Designing a nanobody against a Bacteroidota PD-(D/E)XK domain

An aspartate sits on a helix at this site, an acidic side chain with a methionine for a neighbour and hydrophobic strands nearby. It belongs to the target, a PD-(D/E)XK endonuclease-like domain-containing protein from Bacteroidota, and the binder is a 121-residue nanobody. The structures and changes in binding described here come from computation, not from experiment.

The target sequence: MNIVQHPKLSPLFQASEKVLNERDIITPERILRPDRINIHRDRSVTIIDYKTGSPKEQYEYQINSYAMVLQDMGYRVKEKLLVYSNHDKIVINKT

The starting nanobody: QVQLQESGGGLVQPGGSLRLSCAASGRTDNIGPMSWFRQAPGKEREFVATALRSSGSTFYADSVQGRFTVSRDNAKNTVYLQMNSLKPEDTAVYYCAIPGLDPDFALLIYWGQGTQVTVSS

Here is the predicted structure of the unmutated complex.
Amino acid sequence: MNIVQHPKLSPLFQASEKVLNERDIITPERILRPDRINIHRDRSVTIIDYKTGSPKEQYEYQINSYAMVLQDMGYRVKEKLLVYSNHDKIVINKT
Amino acid sequence: QVQLQESGGGLVQPGGSLRLSCAASGRTDNIGPMSWFRQAPGKEREFVATALRSSGSTFYADSVQGRFTVSRDNAKNTVYLQMNSLKPEDTAVYYCAIPGLDPDFALLIYWGQGTQVTVSS
């Protein structure tokens, strides 16, 4: 099963989705580049970061920094997804 | 769609103070964090300070903590940087920056033109 076919992720990869891939964003402490931001029509966003290997505390800090900026801009963060893809296994950590 | 204009830079002696301002104009209805960065000659642009719109939270680089104070006036869409106890290593062009997110375009960072701060005897 690949990422775009996963039941929890496939709605985010429809052709009608407005997405930002690999774009710079200012966080409170530096400039970072989130992997993917889906912008929904109701001014909510879903933030997706792809990872390999084991979960690390720094990954949650990083995605929370993206969420903080978007919330401060007036967007509602619908979901924050850390998507781990190891050897054809996909694990989604909803934070 | 957003223009940023910094002001307040200049020449000052070590130990002196300066206050920078950055006013945002144009499409300002979704301004979130307002940030200061700086770039010294031959160095990469580095983070200085950020003020969040909603919470009022402020964040500082370690090198300026305790000496610089960031604040903002949301009614004027203006961010300020009070710089005290200035050192020669604070010499740089200071830039104002805000994040942008346009549903029809890419996420952007809006930068001002910069204002020169020179700390020298």
């Amino acid at each position: 099963m690949n990422i775009v076919q996963h039941p929890k992720l496939s709605p985010l990869f429809q052709a009608s989705e407005k997405v930002l891939n690999e774009r710079d964003i200012i966080t409170p402490e530096r400039i970072l580049r989130p992997d993917r931001i889906n912008i929904h029509r109701d001014r909510s966003v879903t933030i997706i970061d792809y990872k390999t290997g084991s979960p690390k505390e720094q990954y949650e800090y990083q995605i929370n920094s993206y969420a903080m900026v978007l919330q401060d801009m007036g967007y509602r963060v619908k979901e924050k997804l850390l998507v781990y893809s190891n050897h054809d296994k996909i694990v989604i950590n909803k934070t | 769609q957003v223009q940023l204009q910094e002001s307040g830079g200049g020449l000052v002696q070590p130990g002196g103070s300066l206050r920078l301002s950055c006013a945002a104009s144009g499409r300002t209805d979704n301004i979130g964090p307002m940030s200061w960065f700086r770039q010294a000659p031959g160095k990469e642009r580095e983070f200085v300070a950020t003020a969040l719109r909603s919470s009022g939270s402020t964040f500082y680089a370690d090198s300026v903590q305790g000496r610089f104070t960031v604040s903002r006036d949301n009614a004027k869409n203006t961010v300020y940087l009070q710089m005290n106890s200035l050192k020669p290593e604070d010499t740089a062009v200071y830039y104002c920056a805000i994040p942008g997110l346009d549903p029809d375009f890419a996420l952007l960072i809006y930068w001002g033109q910069g204002t020169q701060v020179t700390v020298s005897s």

Residues are numbered sequentially along each chain, not by an antibody scheme. Every mutation is in the nanobody, and each mutant is built from and compared with the parent sequence, meaning the best design so far.

What does Leu52Phe do in CDR2? The mutant is predicted to bind about as well as the starting design, which remains the parent sequence. Leucine rests against the target's helical Met68 and Asp72, and the larger ring also reaches its Pro28 and Val69. However, the nanobody's Thr50 loses its packing and hydrogen bond with Pro28, so the gain may be offset.

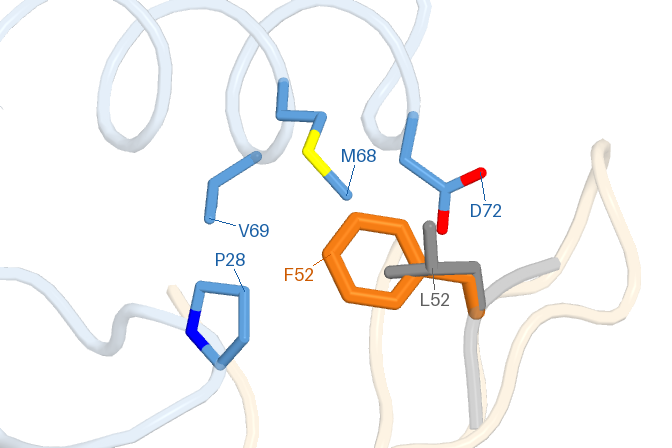
Leu52Phe beside the target's Pro28, Met68, Val69 and Asp72, with the old side chain gray, the new one orange and target residues blue. In every panel, a dashed line is a polar contact in that particular model; a bond that most other predictions lack is treated as absent in the text.

What about Leu52Phe/Pro99Thr/Phe105Ser? This mutant is predicted to bind better and becomes the parent sequence. Phe52 covers the target's Pro28, Met68 and Asp72. In CDR3, Pro99 lay against the target's Val69 and Met73, whereas threonine touches Ile25 and Met73 and hydrogen bonds to the backbone of Ile26. Position 105 only grazes the target's Leu20 with either residue. Threonine can donate hydrogen bonds where proline cannot, a plausible source of the gain, though it is never tested alone.

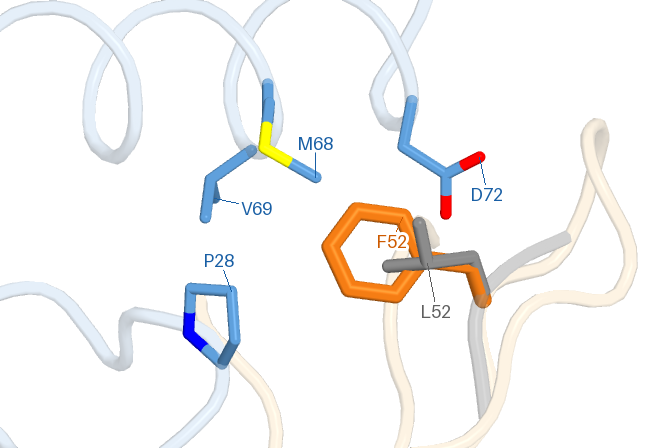
Leu52Phe with the target's Pro28, Met68, Val69 and Asp72.

How does Asn30Leu fare in CDR1? Predicted binding is essentially unchanged, and the mutation is not kept. Asparagine hydrogen bonds to the target's Arg43, while leucine cannot and merely brushes its Met73 and Tyr75. That bond seems to be worth little, perhaps because water can satisfy the same polar groups.

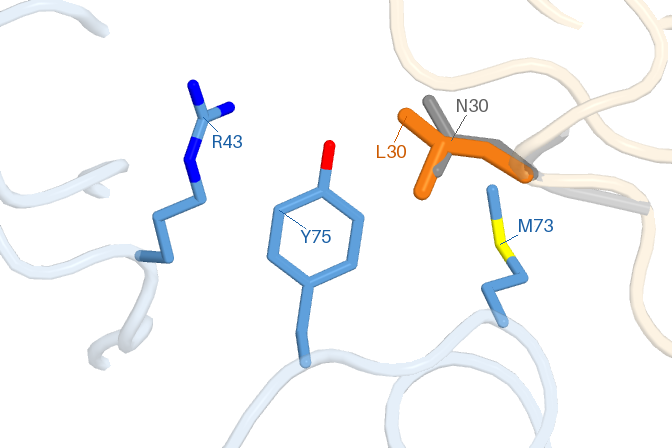
Asn30Leu with the target's Arg43, Met73 and Tyr75.

What happens with Ile31Ala, next along CDR1? It is predicted to bind worse, so isoleucine stays. The old side chain hardly meets the target's Asp72, and alanine is just as marginal against Asp72 and Met73. The nanobody's Leu107 even gains contact with Met73. These contacts do not explain the loss, and isoleucine may instead support its own loop.

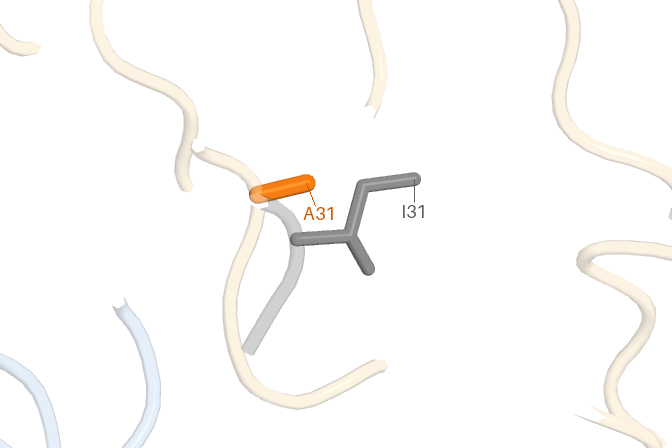
Ile31Ala, with no target residue near enough to be drawn.

What is the effect of Ser35Asp, at the end of CDR1? The mutant is predicted to bind far worse and is dropped. Serine sits just within reach of Ile26 on a target strand, and with aspartate the complex cannot be modelled reliably. A charge beside this hydrophobic surface could be costly, or the position may depend on serine's particular size and hydroxyl.

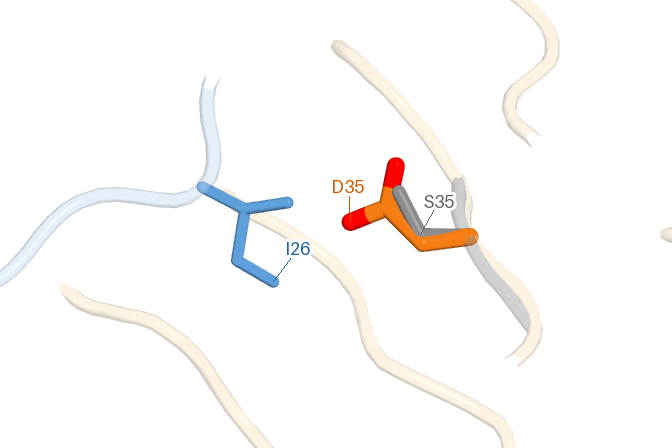
Ser35Asp laid onto the earlier design's pose, with the target's Ile26.

How does Pro33Phe/Phe52Leu/Ala106Ser compare? It is predicted to bind much worse and is set aside, with no dependable structure to inspect. In the parent sequence, Pro33 of CDR1 fits against the target's Val69 and Asp72, Phe52 spans Pro28 and the helix, and Ala106 of CDR3 skims Leu20 and Arg23. Leucine at 52 is tolerated in the starting design, so suspicion falls on a bulky ring replacing the compact proline, though no single mutation can be blamed.

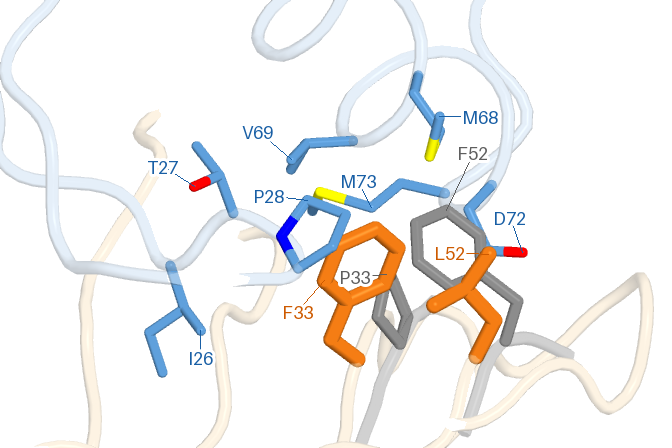
Pro33Phe and Phe52Leu with the target's Ile26, Thr27, Pro28, Met68, Val69, Asp72 and Met73.

What does Gly100Glu do in CDR3? This mutant is predicted to bind better and takes over as the parent sequence. Glutamate, like glycine, has only glancing contact with the target's Met73. The changes are in its nanobody neighbours: Leu101 now presses against Met73, and Pro103 against the target's Leu20. Replacing a flexible glycine may settle the loop onto this hydrophobic patch, and nothing shows that the charge itself matters.

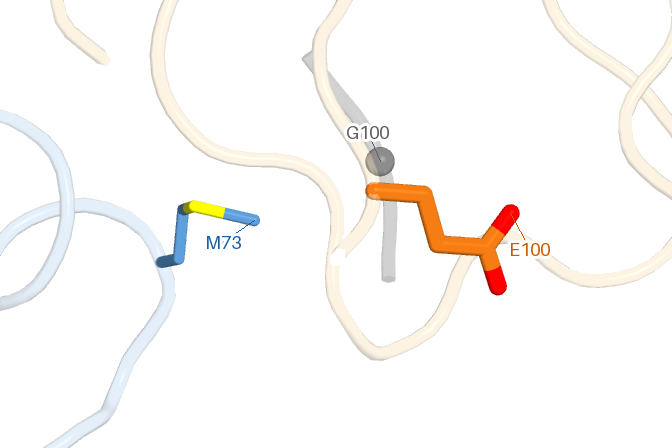
Gly100Glu with the target's Met73.

And Thr50Leu/Thr99Asn/Ala106Trp? The mutant is predicted to bind worse, and none of the three is retained. Leu50 in CDR2 cannot make threonine's hydrogen bond to the target's Pro28 backbone. Asn99 keeps the bond to the target's Ile26 and touches more of the surrounding surface. Trp106 leans on the target's Arg23, but the backbone bonds from nanobody positions 105 and 106 to that arginine disappear. Despite new bonds from Ser54 and Leu101, the added bulk seems a poor trade for those lost.

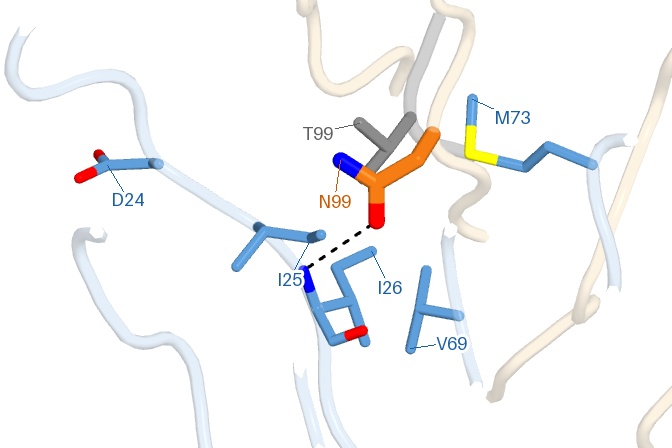
Thr99Asn with the target's Asp24, Ile25, Ile26, Val69 and Met73.

Where does Arg53Tyr/Phe59Asn/Leu107Met come out? It is predicted to bind far worse, leaving the parent sequence as it is. Tyr53 in CDR2 keeps the backbone bond to the target's Asp72, and Met107 in CDR3 is as peripheral to Arg23 as leucine. Phe59 in CDR2 lay across the target's Pro28 and Glu29, while asparagine hydrogen bonds to Pro28 but leaves Glu29. The nanobody's Thr50 and Ala106 also lose their bonds. Removing a ring that suits proline's nonpolar face may contribute, but that change is not isolated.

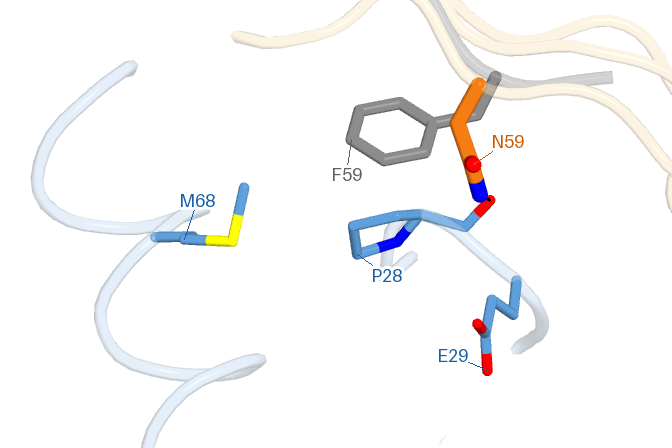
Phe59Asn with the target's Pro28, Glu29 and Met68.

What comes of Ile31Val in CDR1? Predicted binding is much worse, and valine is not adopted. Both residues only skim the target's Asp72. Elsewhere, Thr50 loses its bond to the target's Pro28, Phe59 leaves Glu29 and Leu101 leaves Leu70, although Leu107 gains contacts. As with alanine, a shorter side chain may support the loop less well, but the contacts do not say why the smaller trim costs more.

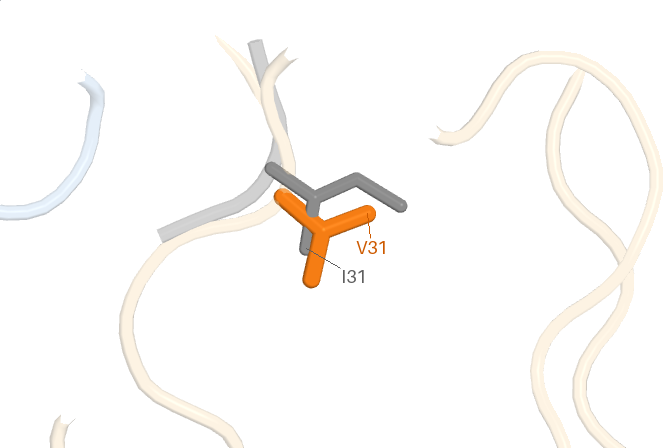
Ile31Val, with no target residue close enough to appear.

What does Ser105Val do in CDR3? It is predicted to bind worse, so serine remains. Ser105 bonds through its backbone to the target's Arg23, whereas valine makes no lasting contact. The nanobody's Asp104 gains a salt bridge to the target's Lys18, but Leu101 comes away from Leu70 and Met73, and Phe59 from Glu29. A branched side chain may favor a loop shape that fits the helix less closely.

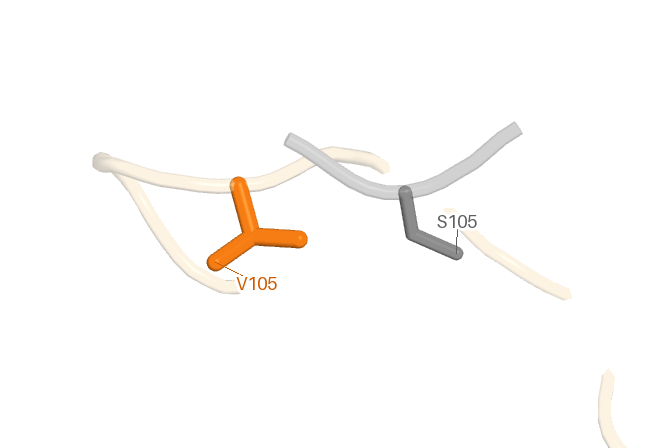
Ser105Val, with the old binder laid onto the new pose and no target residue close enough to draw.

How does Phe52Leu/Ala97Trp/Leu108Ala perform? The mutant is predicted to bind far worse and is discarded, its placement too uncertain to read. Besides shrinking the side chain over the target's Pro28 and helix, it puts tryptophan at the base of CDR3, where alanine just reaches the target's Ile26. It also removes the leucine that lies against the target's Leu20 and Arg23. Crowding and lost hydrophobic contact are both plausible causes.

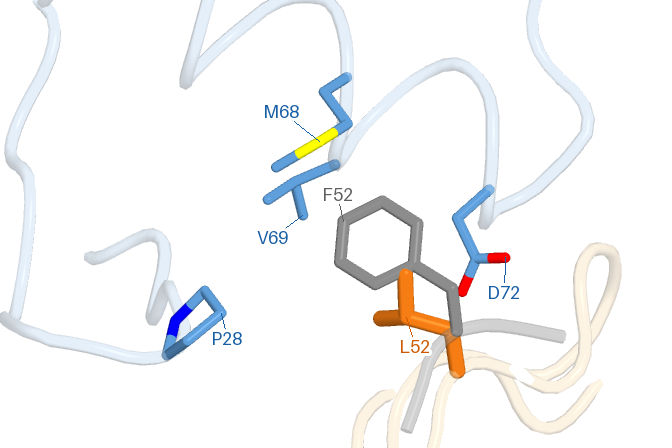
Phe52Leu with the target's Pro28, Met68, Val69 and Asp72.

What about Arg53His in CDR2? The mutant is predicted to bind much the same, and arginine is left in place. Both residues hydrogen bond to the target's Asp72 through their backbone. The position therefore appears not to need a full positive charge, even next to an acid.

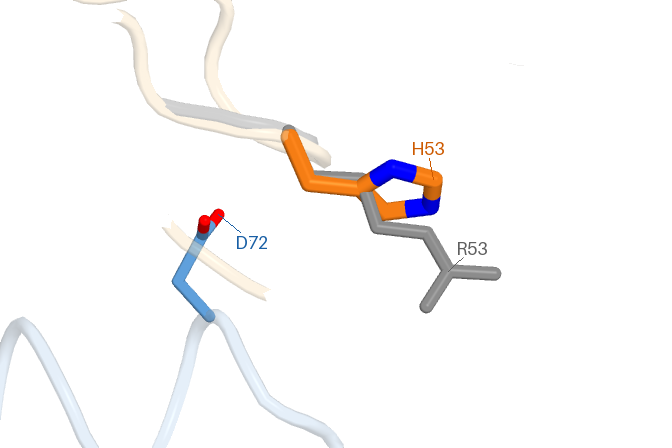
Arg53His with the target's Asp72.

What follows from Ile109Val in CDR3? It is predicted to bind far worse and is not carried forward. Isoleucine nestles among the target's Asp24, Ile25, Ile26 and Ile31, while valine, one carbon shorter, keeps only Asp24 and Ile26. Thr50, Phe59 and Leu101 of the nanobody lose contacts too. The full length of isoleucine seems necessary to fill this hydrophobic spot between strands.

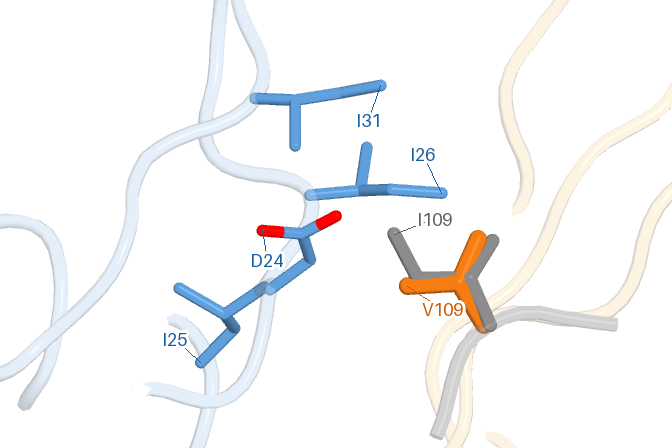
Ile109Val with the target's Asp24, Ile25, Ile26 and Ile31.

How does Ser35Arg fare in CDR1? This mutant is predicted to bind much worse and is dropped. Serine only grazes the target's Ile26, and with arginine no trustworthy arrangement emerges. Since both charges fare badly, their sign is unlikely to be the issue, and there may be little room here.

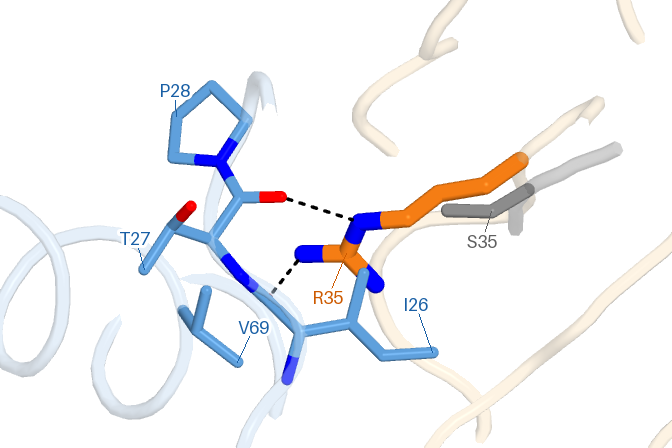
Ser35Arg with the target's Ile26, Thr27, Pro28 and Val69.

What does Phe59Val/Thr99Trp/Leu108Val do? Predicted binding is far worse, and the parent sequence stands. The mutant cannot be placed with confidence, so only the old contacts are known: Phe59 on the target's Pro28 and Glu29, Thr99 at Ile25 and the Ile26 backbone, and Leu108 on Leu20 and Arg23. Two hydrophobic side chains shrink while a small polar one becomes very large, and any of these changes could be responsible.

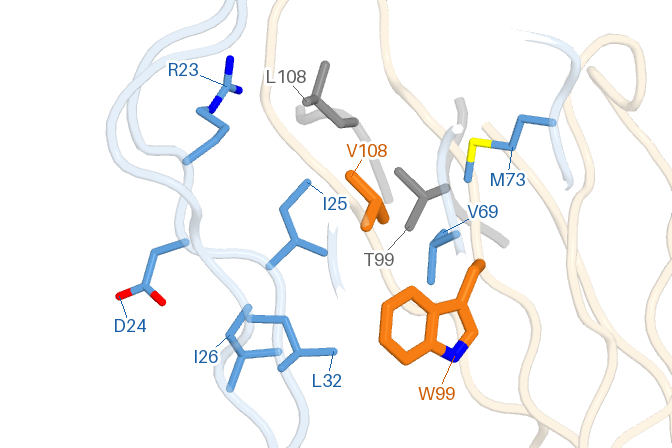
Thr99Trp and Leu108Val with the target's Arg23, Asp24, Ile25, Ile26, Leu32, Val69 and Met73.

And Ser35Gly in CDR1? It is predicted to bind far worse, so serine is kept. The faint contact with the target's Ile26 vanishes. The nanobody's Pro33 now reaches Ile26 and its Phe47 meets the target's Arg30, while Thr50, Phe59 and Leu101 lose contacts. Crowding and charge cannot explain this result. Taken with aspartate and arginine, it suggests that serine's size and hydroxyl help shape the binding face.

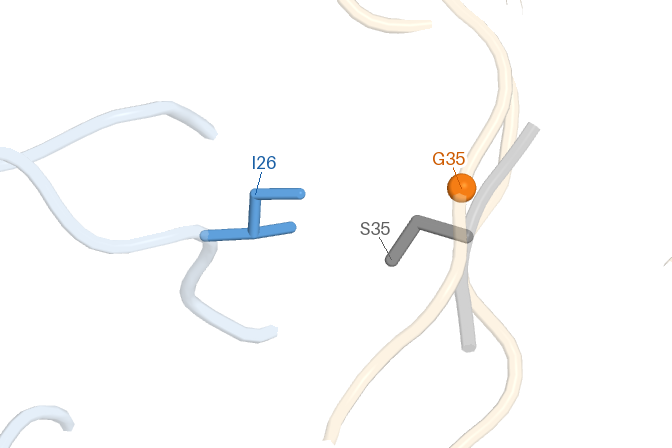
Ser35Gly with the target's Ile26.

The best design overall carries Leu52Phe/Pro99Thr/Gly100Glu/Phe105Ser. It is predicted to bind far better than the starting nanobody, and its interface is modelled with confidence.

The final nanobody: QVQLQESGGGLVQPGGSLRLSCAASGRTDNIGPMSWFRQAPGKEREFVATAFRSSGSTFYADSVQGRFTVSRDNAKNTVYLQMNSLKPEDTAVYYCAITELDPDSALLIYWGQGTQVTVSS

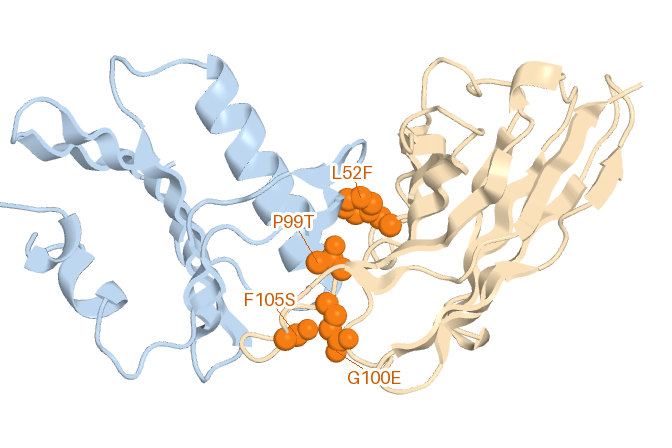
The whole final complex, with the target pale blue, the binder pale orange and side chains that differ from the start as orange spheres.

What does this target want from a binder? The predictions favor closely fitted hydrophobic side chains. Isoleucine at nanobody position 109 fills the space by the target's Ile25, Ile26 and Ile31, with framework Phe37 and Trp111 alongside. Leu101, Pro103 and Leu108 cover the patch around the target's Leu20, while Phe47, Phe52 and Phe59 surround its Pro28, and Pro33 meets the helix. Of these, only positions 109 and 52 are tested singly, and 52 accepts leucine or phenylalanine in the starting design.

The polar contacts mostly involve backbone on one side. The favored design uses threonines at 50 and 99 to reach the target's Pro28 and Ile26, and the backbone of positions 53 and 54 to hold Asp72. Small residues at 105 and 106 present their backbone to the target's Arg23, and glutamate is preferred to glycine at 100. Positions 30 and 53 appear to allow some freedom.

The predictions argue against shortening the nanobody's Ile109 or Ile31, replacing Ser35, or putting valine at 105. Large aromatics at 33, 97, 99 and 106, and smaller residues at 59 and 108, also look risky, although that evidence comes only from combined mutations.